The target is a saposin B-type domain-containing protein from Chitinophaga.

Target sequence: MEITFHILLHLKTMDGHENFGKFCMGHDREAAESIFHQLKGNSNVTDQCGLCLEFIEMHDNLPYNIRLMSCTLDQLAENVKIITKETFKRFAV

Starting nanobody, numbered sequentially rather than by an antibody scheme: QVQLVESGGALVQPGGSLRLSCAASGFTVSLAYMRWYRQAPGKEREWVAGMEAFTGSTSYEDSVKGRFTISRDDARNTVYLQMNSLKPEDTAVYYCNVLRDDEYWGQGTQVTVSS

Predicted complex (target, then binder):
């Protein structure tokens, strides 16, 4: 059984939300969850959110658990910085 | 409070059609993974069809592909399963299922396909 973590980026369009980005967060639950908990936004997500982040745990390509967050464009920019920096810290020596 | 209420189960002849409904409350269906499962007597509950959160991308178990269609009405916060070309093997209790933060189940609706 393969367990993977992802952060998906969704943008609201006239026909609903469209996926426009995906970060692969690896196989370590604690590391992936730690990064997601650092992100800036609002956990009370409605269908009116313009930008939505989806943290998803996949088991053999099937969704097992999700967490949602909405954010502003400025927060998205900060969140991308956080994801990038935290991901590459694991390879620094 | 999350609630799922299935309806539309009935007795139908082989080759017939039914549409099941899953009325949802306590969450927005477009922001969740919505799924249909079924359980025949003496068998394990099995996945039938699913719809992804946000994009609404659909997937189906091989035995129902081409016959069953999952769809969503965001205005009514309701998910449907259109079942065509029904076979006796489709006889089961059908359950609506949601994945968002946690997993939740409806009470089920009985579908019986018999001549």
């Amino acid at each position: 059984m393969e367990i993977t973590f992802h952060i998906l980026l969704h943008l609201k369009t006239m026909d609903g939300h469209e996926n426009f980005g995906k970060f692969c967060m690896g196989h370590d639950r604690e590391a992936a969850e730690s990064i997601f908990h650092q992100l800036k936004g609002n956990s009370n997500v409605t269908d009116q959110c313009g930008l939505c982040l989806e943290f998803i745990e996949m088991h053999d390509n099937l969704p097992y658990n999700i967490r949602l967050m909405s954010c502003t464009l400025d927060q998205l920019a900060e969140n991308v910085k956080i994801i990038t920096k935290e991901t590459f810290k694991r390879f620094a020596v | 409070q999350v609630q799922l209420v299935e309806s539309g189960g009935a007795l139908v002849q082989p080759g017939g059609s039914l549409r099941l409904s899953c009325a949802a409350s306590g969450f927005t269906v477009s922001l969740a993974y919505m799924r249909w499962y079924r359980q025949a007597p003496g068998k394990e509950r099995e996945w039938v069809a699913g719809m992804e959160a946000f994009t609404g991308s659909t997937s189906y178990e091989d035995s129902v592909k081409g016959r069953f269609t999952i769809s969503r009405d965001d205005a009514r916060n309701t998910v449907y399963l259109q079942m065509n070309s029904l076979k006796p093997e489709d006889t089961a209790v059908y359950y609506c299922n949601v994945l968002r933060d946690d997993e939740y189940w409806g009470q089920g609706t009985q579908v019986t396909v018999s001549s």

All structures and outcomes here are computed predictions, and none is a laboratory measurement.

The first trial is L31K/F54L, which one would expect to bind far more weakly than the parent sequence, at this point the starting nanobody. In the parent, binder L31 in CDR1 rests on the target's V45, T46 and D47 loop, while F54 in CDR2 covers target H10, H17, C52, E54 and L68. The variant has no reliable pose, so its contacts cannot show which edit is responsible. Neither is kept.

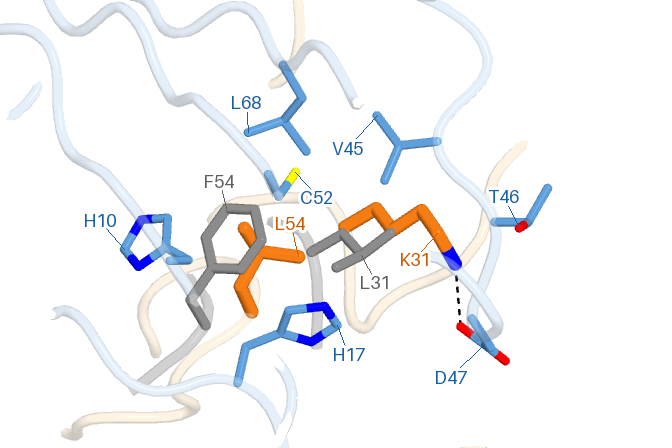
L31K/F54L is shown near target H10, H17, V45 and D47, with old side chains gray, new ones orange and target residues blue. In every panel, a dashed line is a polar contact in that particular model; only those that persist from model to model count as bonds in the text.

The E52A/F54L variant is predicted to bind far more tightly than the parent sequence. Binder position 52 in CDR2 makes no lasting contact as either glutamate or alanine. The smaller L54 keeps target H10, H17 and C52 but releases E54 and L68. Binder L31 now reaches L68, and D101 gains a backbone hydrogen bond to target N65, although binder Y33 loses target E54 and I56. Removing a charge and some bulk may let the loops settle better, but neither edit is isolated. Both enter the parent sequence.

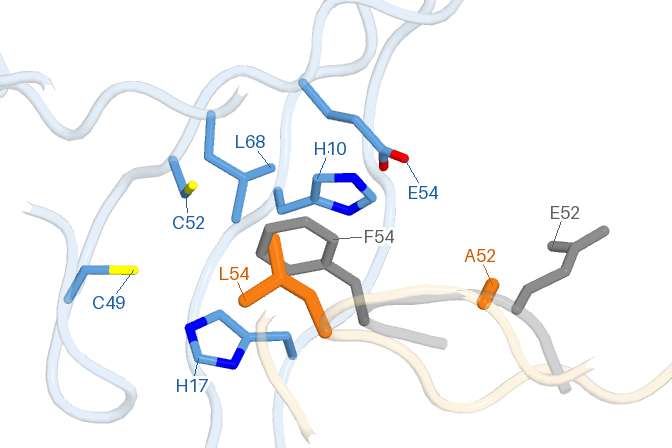
E52A/F54L is shown with target H10, H17, C52, E54 and L68.

For Y33F/L99V, predicted affinity falls far below that of the parent sequence. Binder position 33 in CDR1 stays against target P63 without its hydroxyl. In CDR3, the shorter V99 keeps target Y64 and N65 but no longer reaches P63. Binder R100 also leaves target L68, while framework W47 gains target L62. These modest shifts do not readily explain so large a loss.

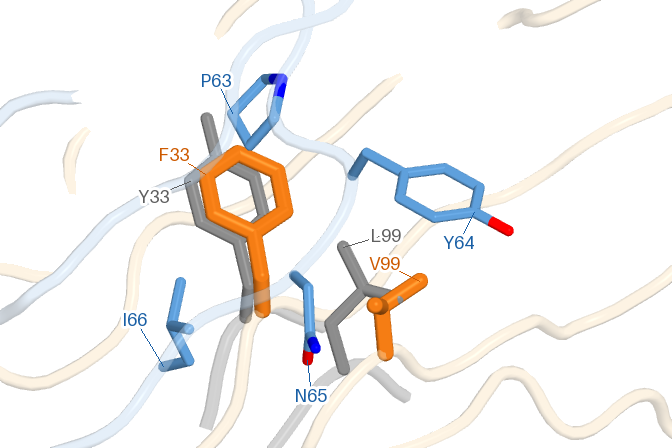
Y33F/L99V is shown with target P63, Y64, N65 and I66.

L31E/R100W amounts to a large predicted setback. In the parent sequence, binder L31 and R100 both lie against target L68, with R100 also on I66. The variant cannot be placed with confidence. Glutamate would bring a negative charge near target D47, and tryptophan would replace a flexible chain with rigid rings, so either could be at fault.

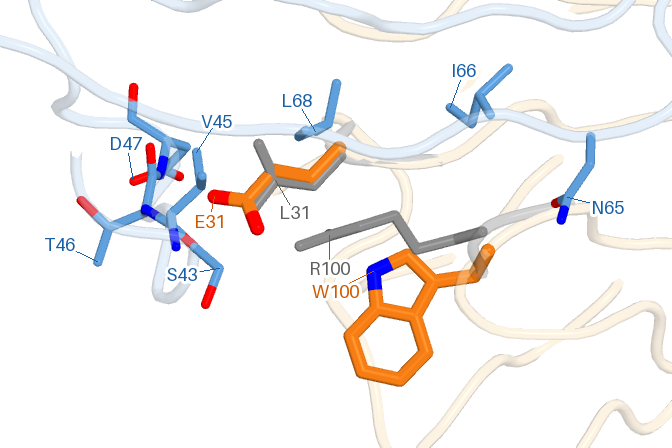
L31E/R100W is laid onto the earlier design's pose, beside target V45, D47, I66 and L68.

Computationally, the binder carrying S30V/Y33I/L99A compares very favorably with the parent sequence. In CDR1, V30 packs against target D47, which serine only grazed, and I33 extends from target P63 to N65 and I66. The small A99 gives up P63 and Y64, keeping N65. Binder R35 gains a hydrogen bond to the target Y64 backbone, R100 gains a backbone hydrogen bond to N65, and W47 meets target L62. Less bulk at 33 and 99 plausibly lets this target strand come closer. All three edits are carried forward.

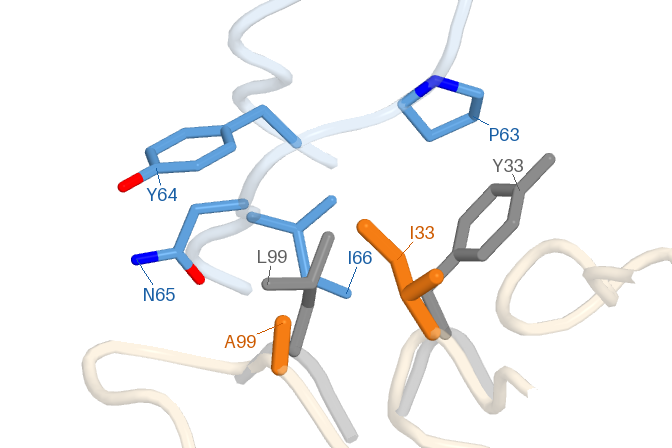
Y33I and L99A are shown with target P63, Y64, N65 and I66.

With L31P/L54F, one would expect much weaker binding than with the updated parent sequence. Binder P31 retains target T46 and L68 but loses V45 and D47, while F54 regains E54 and L68. Binder R100 finds a hydrogen bond to the target V45 backbone, but binder D74 comes close to the like-charged target D47. Repulsion and poorer coverage of the target loop may outweigh the added contacts.

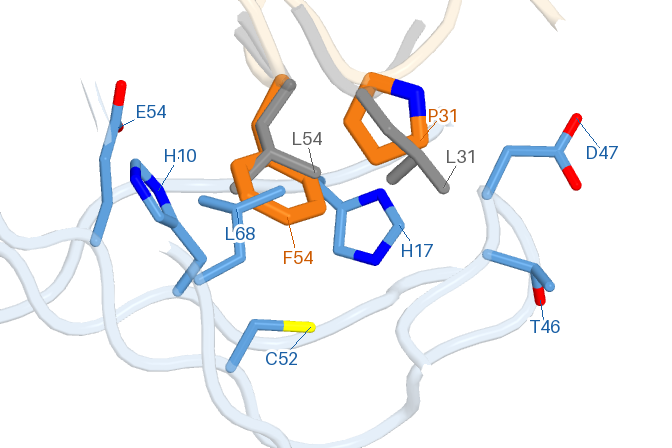
L31P/L54F is shown with target H10, H17, T46, D47 and L68.

The L31K/I33V variant is predicted to bind much less tightly than the parent sequence. Binder K31 forms a salt bridge with target D47 and a hydrogen bond to the V45 backbone, keeping L68 but giving up leucine's packing on the loop. Binder V33 and A99 both lose target N65, and L54 loses C52. The salt bridge, which must compete with water, apparently does not repay the lost packing.

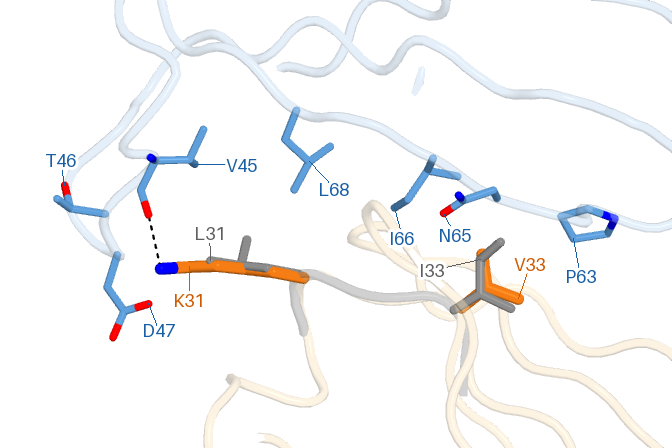
L31K/I33V is shown with target V45, D47, P63, N65 and L68.

For T28N/A99H, modelled affinity drops sharply. In CDR1, N28 hydrogen-bonds to target D47, which threonine only brushed. Binder H99 adds packing on target Y64 and a hydrogen bond to its backbone. However, binder R35 loses its own bond to that backbone, and R100 leaves target I66 and L68. The larger histidine may win its contacts at its neighbors' expense.

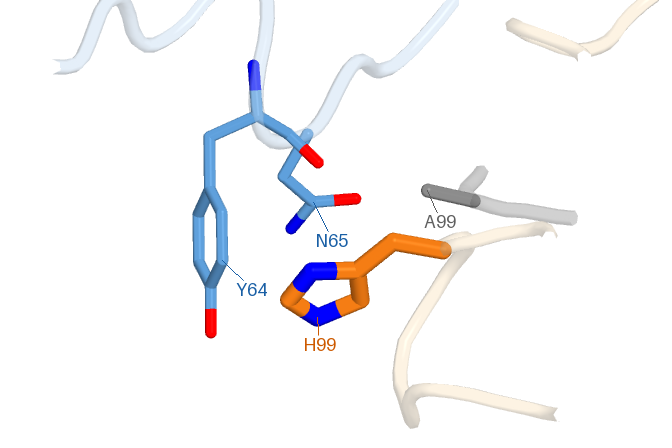
A99H is shown with target Y64 and N65.

T28S/L31G/T55G is, by prediction, a major setback. Binder S28 loses a faint contact with target D47, and G55 in CDR2 remains marginal near target H10 and H17. The clearest change is at binder 31, where glycine abandons the V45 to D47 loop and only skims I66 and L68. Binder L54 picks up L68, but probably cannot make up for the missing side chain, and added glycines may also loosen the loops.

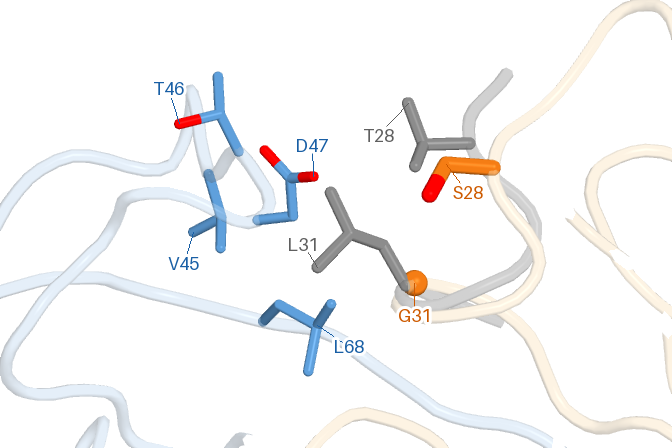
T28S and L31G are shown with target V45, T46, D47 and L68.

In the calculation, R35Y/R100T/D102S compares very unfavorably with the parent sequence. Binder Y35 packs on target P63 and keeps the hydrogen bond to its backbone, but loses the one to Y64. Binder T100 leaves I66 and L68 and pairs backbones with Y64, while S102 loses a slight touch on N65. Binder D101 gains packing on Y64 and N65, but I33 and A99 leave N65 and L31 leaves D47. This suggests that CDR3 shifts into a less favorable alignment with the target strand.

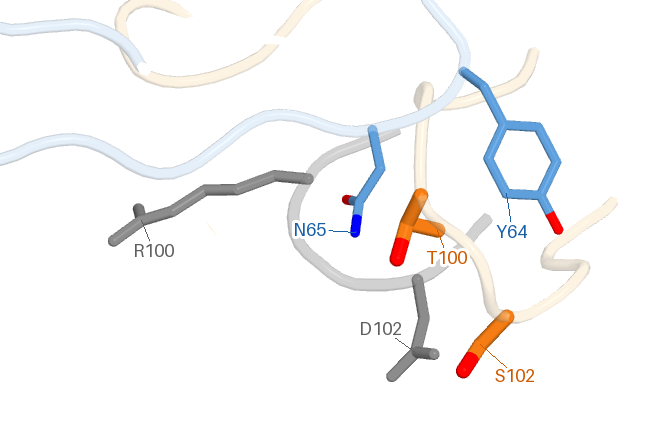
R100T and D102S are shown with target Y64 and N65, the old binder laid onto the new pose.

One would expect T28P/L54K/R100S to bind far more weakly than the parent sequence. No dependable pose emerges. The edits constrain CDR1 at a marginal contact, put a charge where binder L54 meets target H10, H17 and C52, and remove the long chain that lies on target I66 and L68. Their effects cannot be separated.

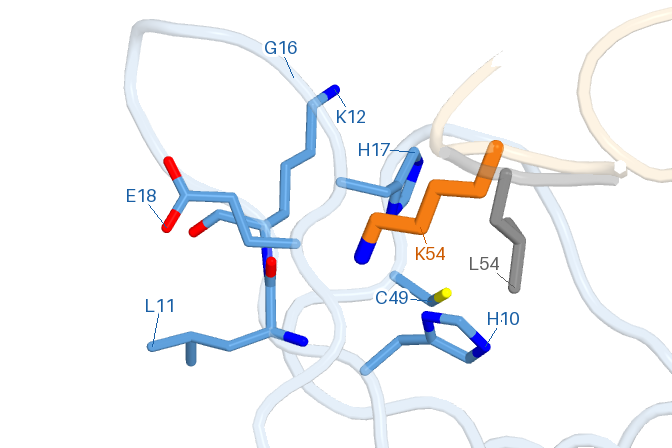
L54K is laid onto the earlier design's pose, near target H10, K12, H17 and E18.

The R35N/A99L/R100L variant is modelled as binding much less tightly. Binder N35 makes no stable contact, probably being too short to reach the target P63 and Y64 backbone as arginine does. Binder L99 trades N65 for P63 and Y64, and L100 pairs backbones with I66 but loses arginine's packing and its bond to N65. Binder I33 and D101 also lose their N65 contacts, so the added hydrophobic bulk seems to unsettle the fit around that residue.

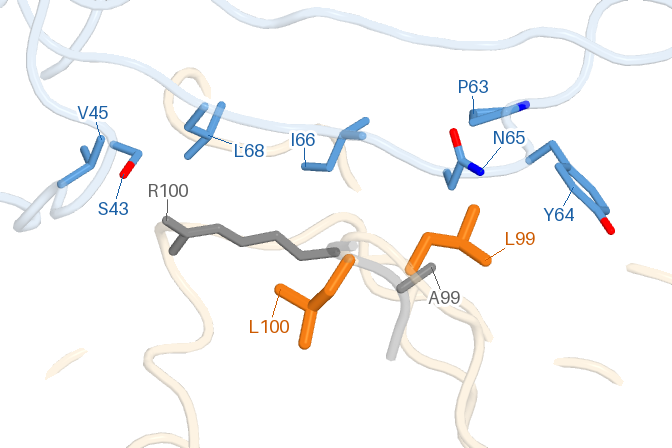
A99L and R100L are shown with target P63, Y64, N65, I66 and L68.

For T28Q/L54R, computed affinity is greatly reduced. Binder Q28 gains a hydrogen bond to the target D47 backbone. Binder R54 keeps leucine's partners and adds a hydrogen bond to target H17, while D101 gains a salt bridge with target R67. The contacts alone do not explain the outcome, although partly burying arginine's charge could be costly.

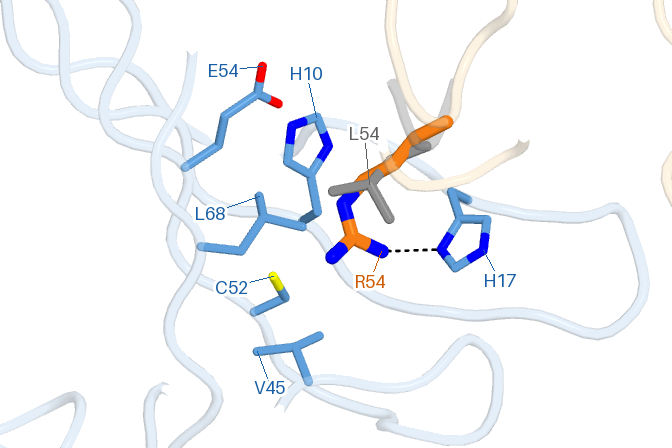
L54R is shown with target H10, H17, C52 and E54.

R100P/D101G is a predicted setback, though a more moderate one. In the parent sequence, both binder positions make backbone hydrogen bonds to target N65, and D101 pairs backbones with I66. Only light touches remain, and binder A99 loses N65 too. Proline lacks a backbone NH and glycine is very flexible, so both are plausibly poor choices for pairing with a strand.

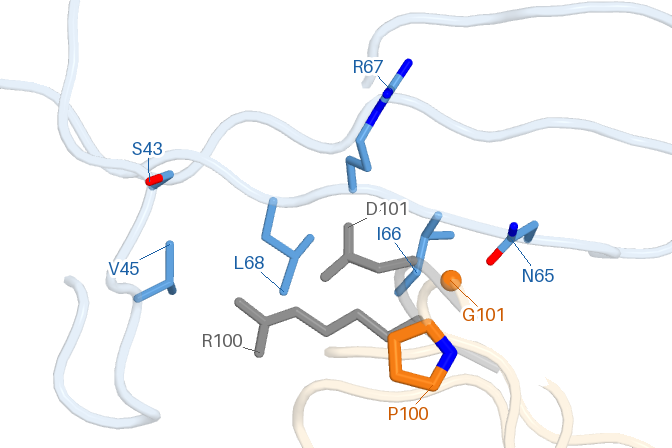
R100P/D101G is shown with target N65, I66, R67 and L68.

Computationally, the binder carrying L31D/A99V fares far worse than the parent sequence. Binder D31 holds only target L68, perhaps repelled from the loop by D47. Binder V99 still meets target N65, but I33 and R100 lose their contacts there, and R35 loses its bond to the Y64 backbone. These are contacts that arrived along with A99, which suggests that even valine may crowd the site.

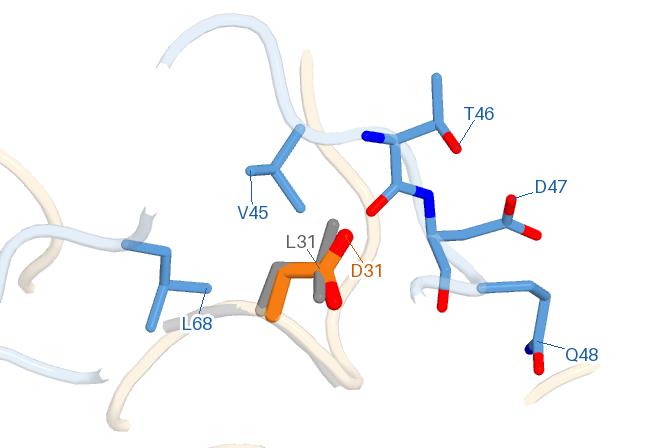
L31D is shown with target V45, T46, D47 and L68.

One would expect L54F/D101T to bind about as tightly as the parent sequence. Binder F54 adds target E54 and L68 to leucine's contacts, with no evident net benefit. Binder T101 preserves the hydrogen bonds to target N65 and I66, as befits interactions that rely on the backbone. Unless the edits offset each other, both are tolerated, but the parent stays unchanged.

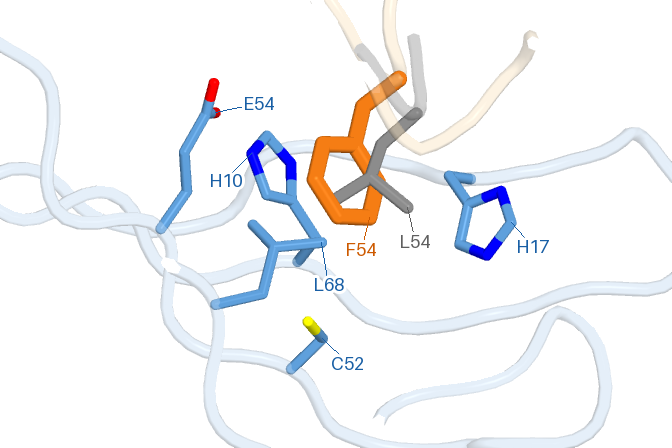
L54F is shown with target H10, H17, C52, E54 and L68.

The T28P/L31F/D102G variant is predicted to bind less tightly than the parent sequence. Binder P28 and F31 both lose target D47, although the aromatic ring keeps V45, T46 and L68. Binder G102 gains a backbone hydrogen bond to target N65 as A99 and R100 lose their hold on it. Keeping a hydrophobic side chain at 31 may be what limits the damage.

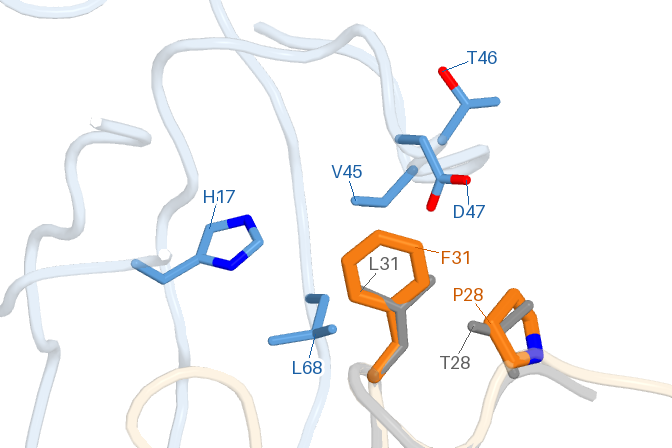
T28P and L31F are shown with target V45, T46, D47 and L68.

For I33Y/D101N, predicted affinity declines steeply. Binder N101 keeps aspartate's backbone hydrogen bonds, but Y33 touches only target P63, losing N65 and I66, and A99 also leaves N65. The contacts point to tyrosine fitting less well than isoleucine, though the lost charge at 101 may contribute.

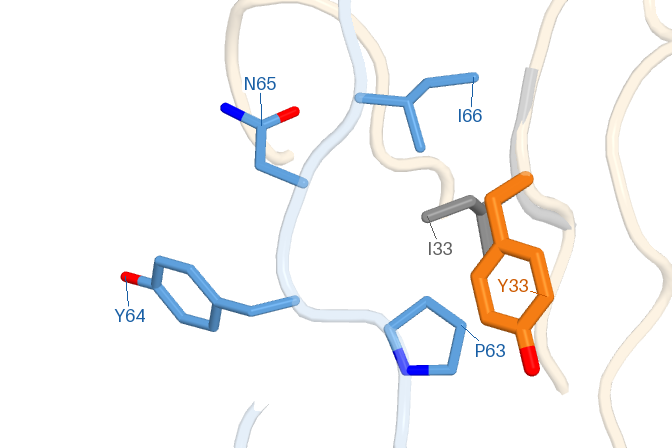
I33Y is shown with target P63, Y64, N65 and I66.

L31Q/L54F/R100Y comes out as a large predicted setback, with no trustworthy pose. Since binder F54 appears in an earlier neutral variant, suspicion falls on the polar Q31 and aromatic Y100. Both replace binder residues that pack on target L68.

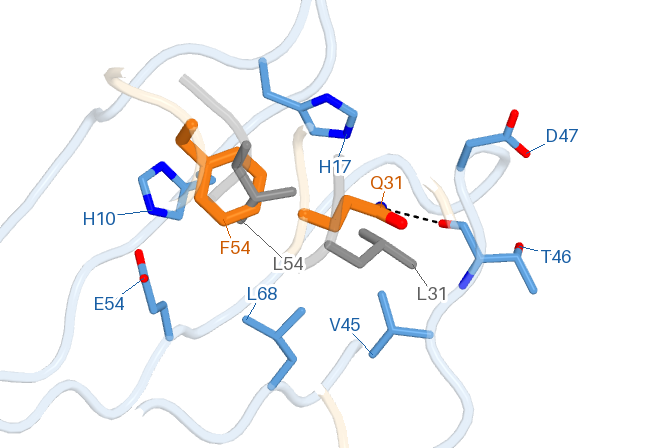
L31Q and L54F are shown with target H10, H17, V45, D47 and L68.

The best design overall carries S30V/Y33I/E52A/F54L/L99A. It has a confidently modelled interface and is predicted to bind far more tightly than the starting nanobody.

Final sequence: QVQLVESGGALVQPGGSLRLSCAASGFTVVLAIMRWYRQAPGKEREWVAGMAALTGSTSYEDSVKGRFTISRDDARNTVYLQMNSLKPEDTAVYYCNVARDDEYWGQGTQVTVSS

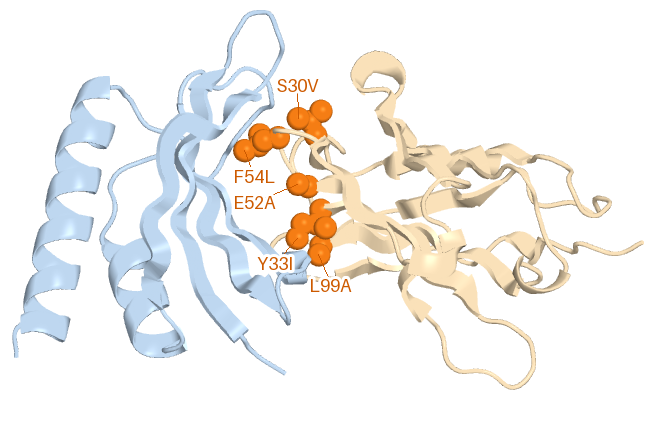
The final complex is shown with the target pale blue, the binder pale orange and side chains that differ from the start as orange spheres.

The predictions favor a binder that lies closely along the target strand from P63 to L68, although every trial combines edits, so single-position preferences remain inferences. That fit goes with a branched aliphatic isoleucine at binder 33, a small alanine at 99, and arginine at 35 to reach the target backbone. Binder R100 supplies a long chain against target I66 and L68. Position 101 needs a backbone able to pair with the strand, and appears to accept threonine as well as aspartate.

On either side, the predictions favor nonpolar packing. Leucine at binder 31 spans the target's V45 to D47 loop and L68, with valine at 30 beside it. Leucine or phenylalanine at binder 54 covers target H10, H17 and C52, and the improved designs carry alanine at binder 52. The predictions argue against charged or polar residues at 31, positive charge at 54, aromatic rings at 33, added bulk at 99, replacing either arginine, and putting proline and glycine at 100 and 101. New hydrogen bonds and salt bridges repeatedly appear in variants predicted to bind more weakly, so they are no reason to give up close packing and backbone pairing.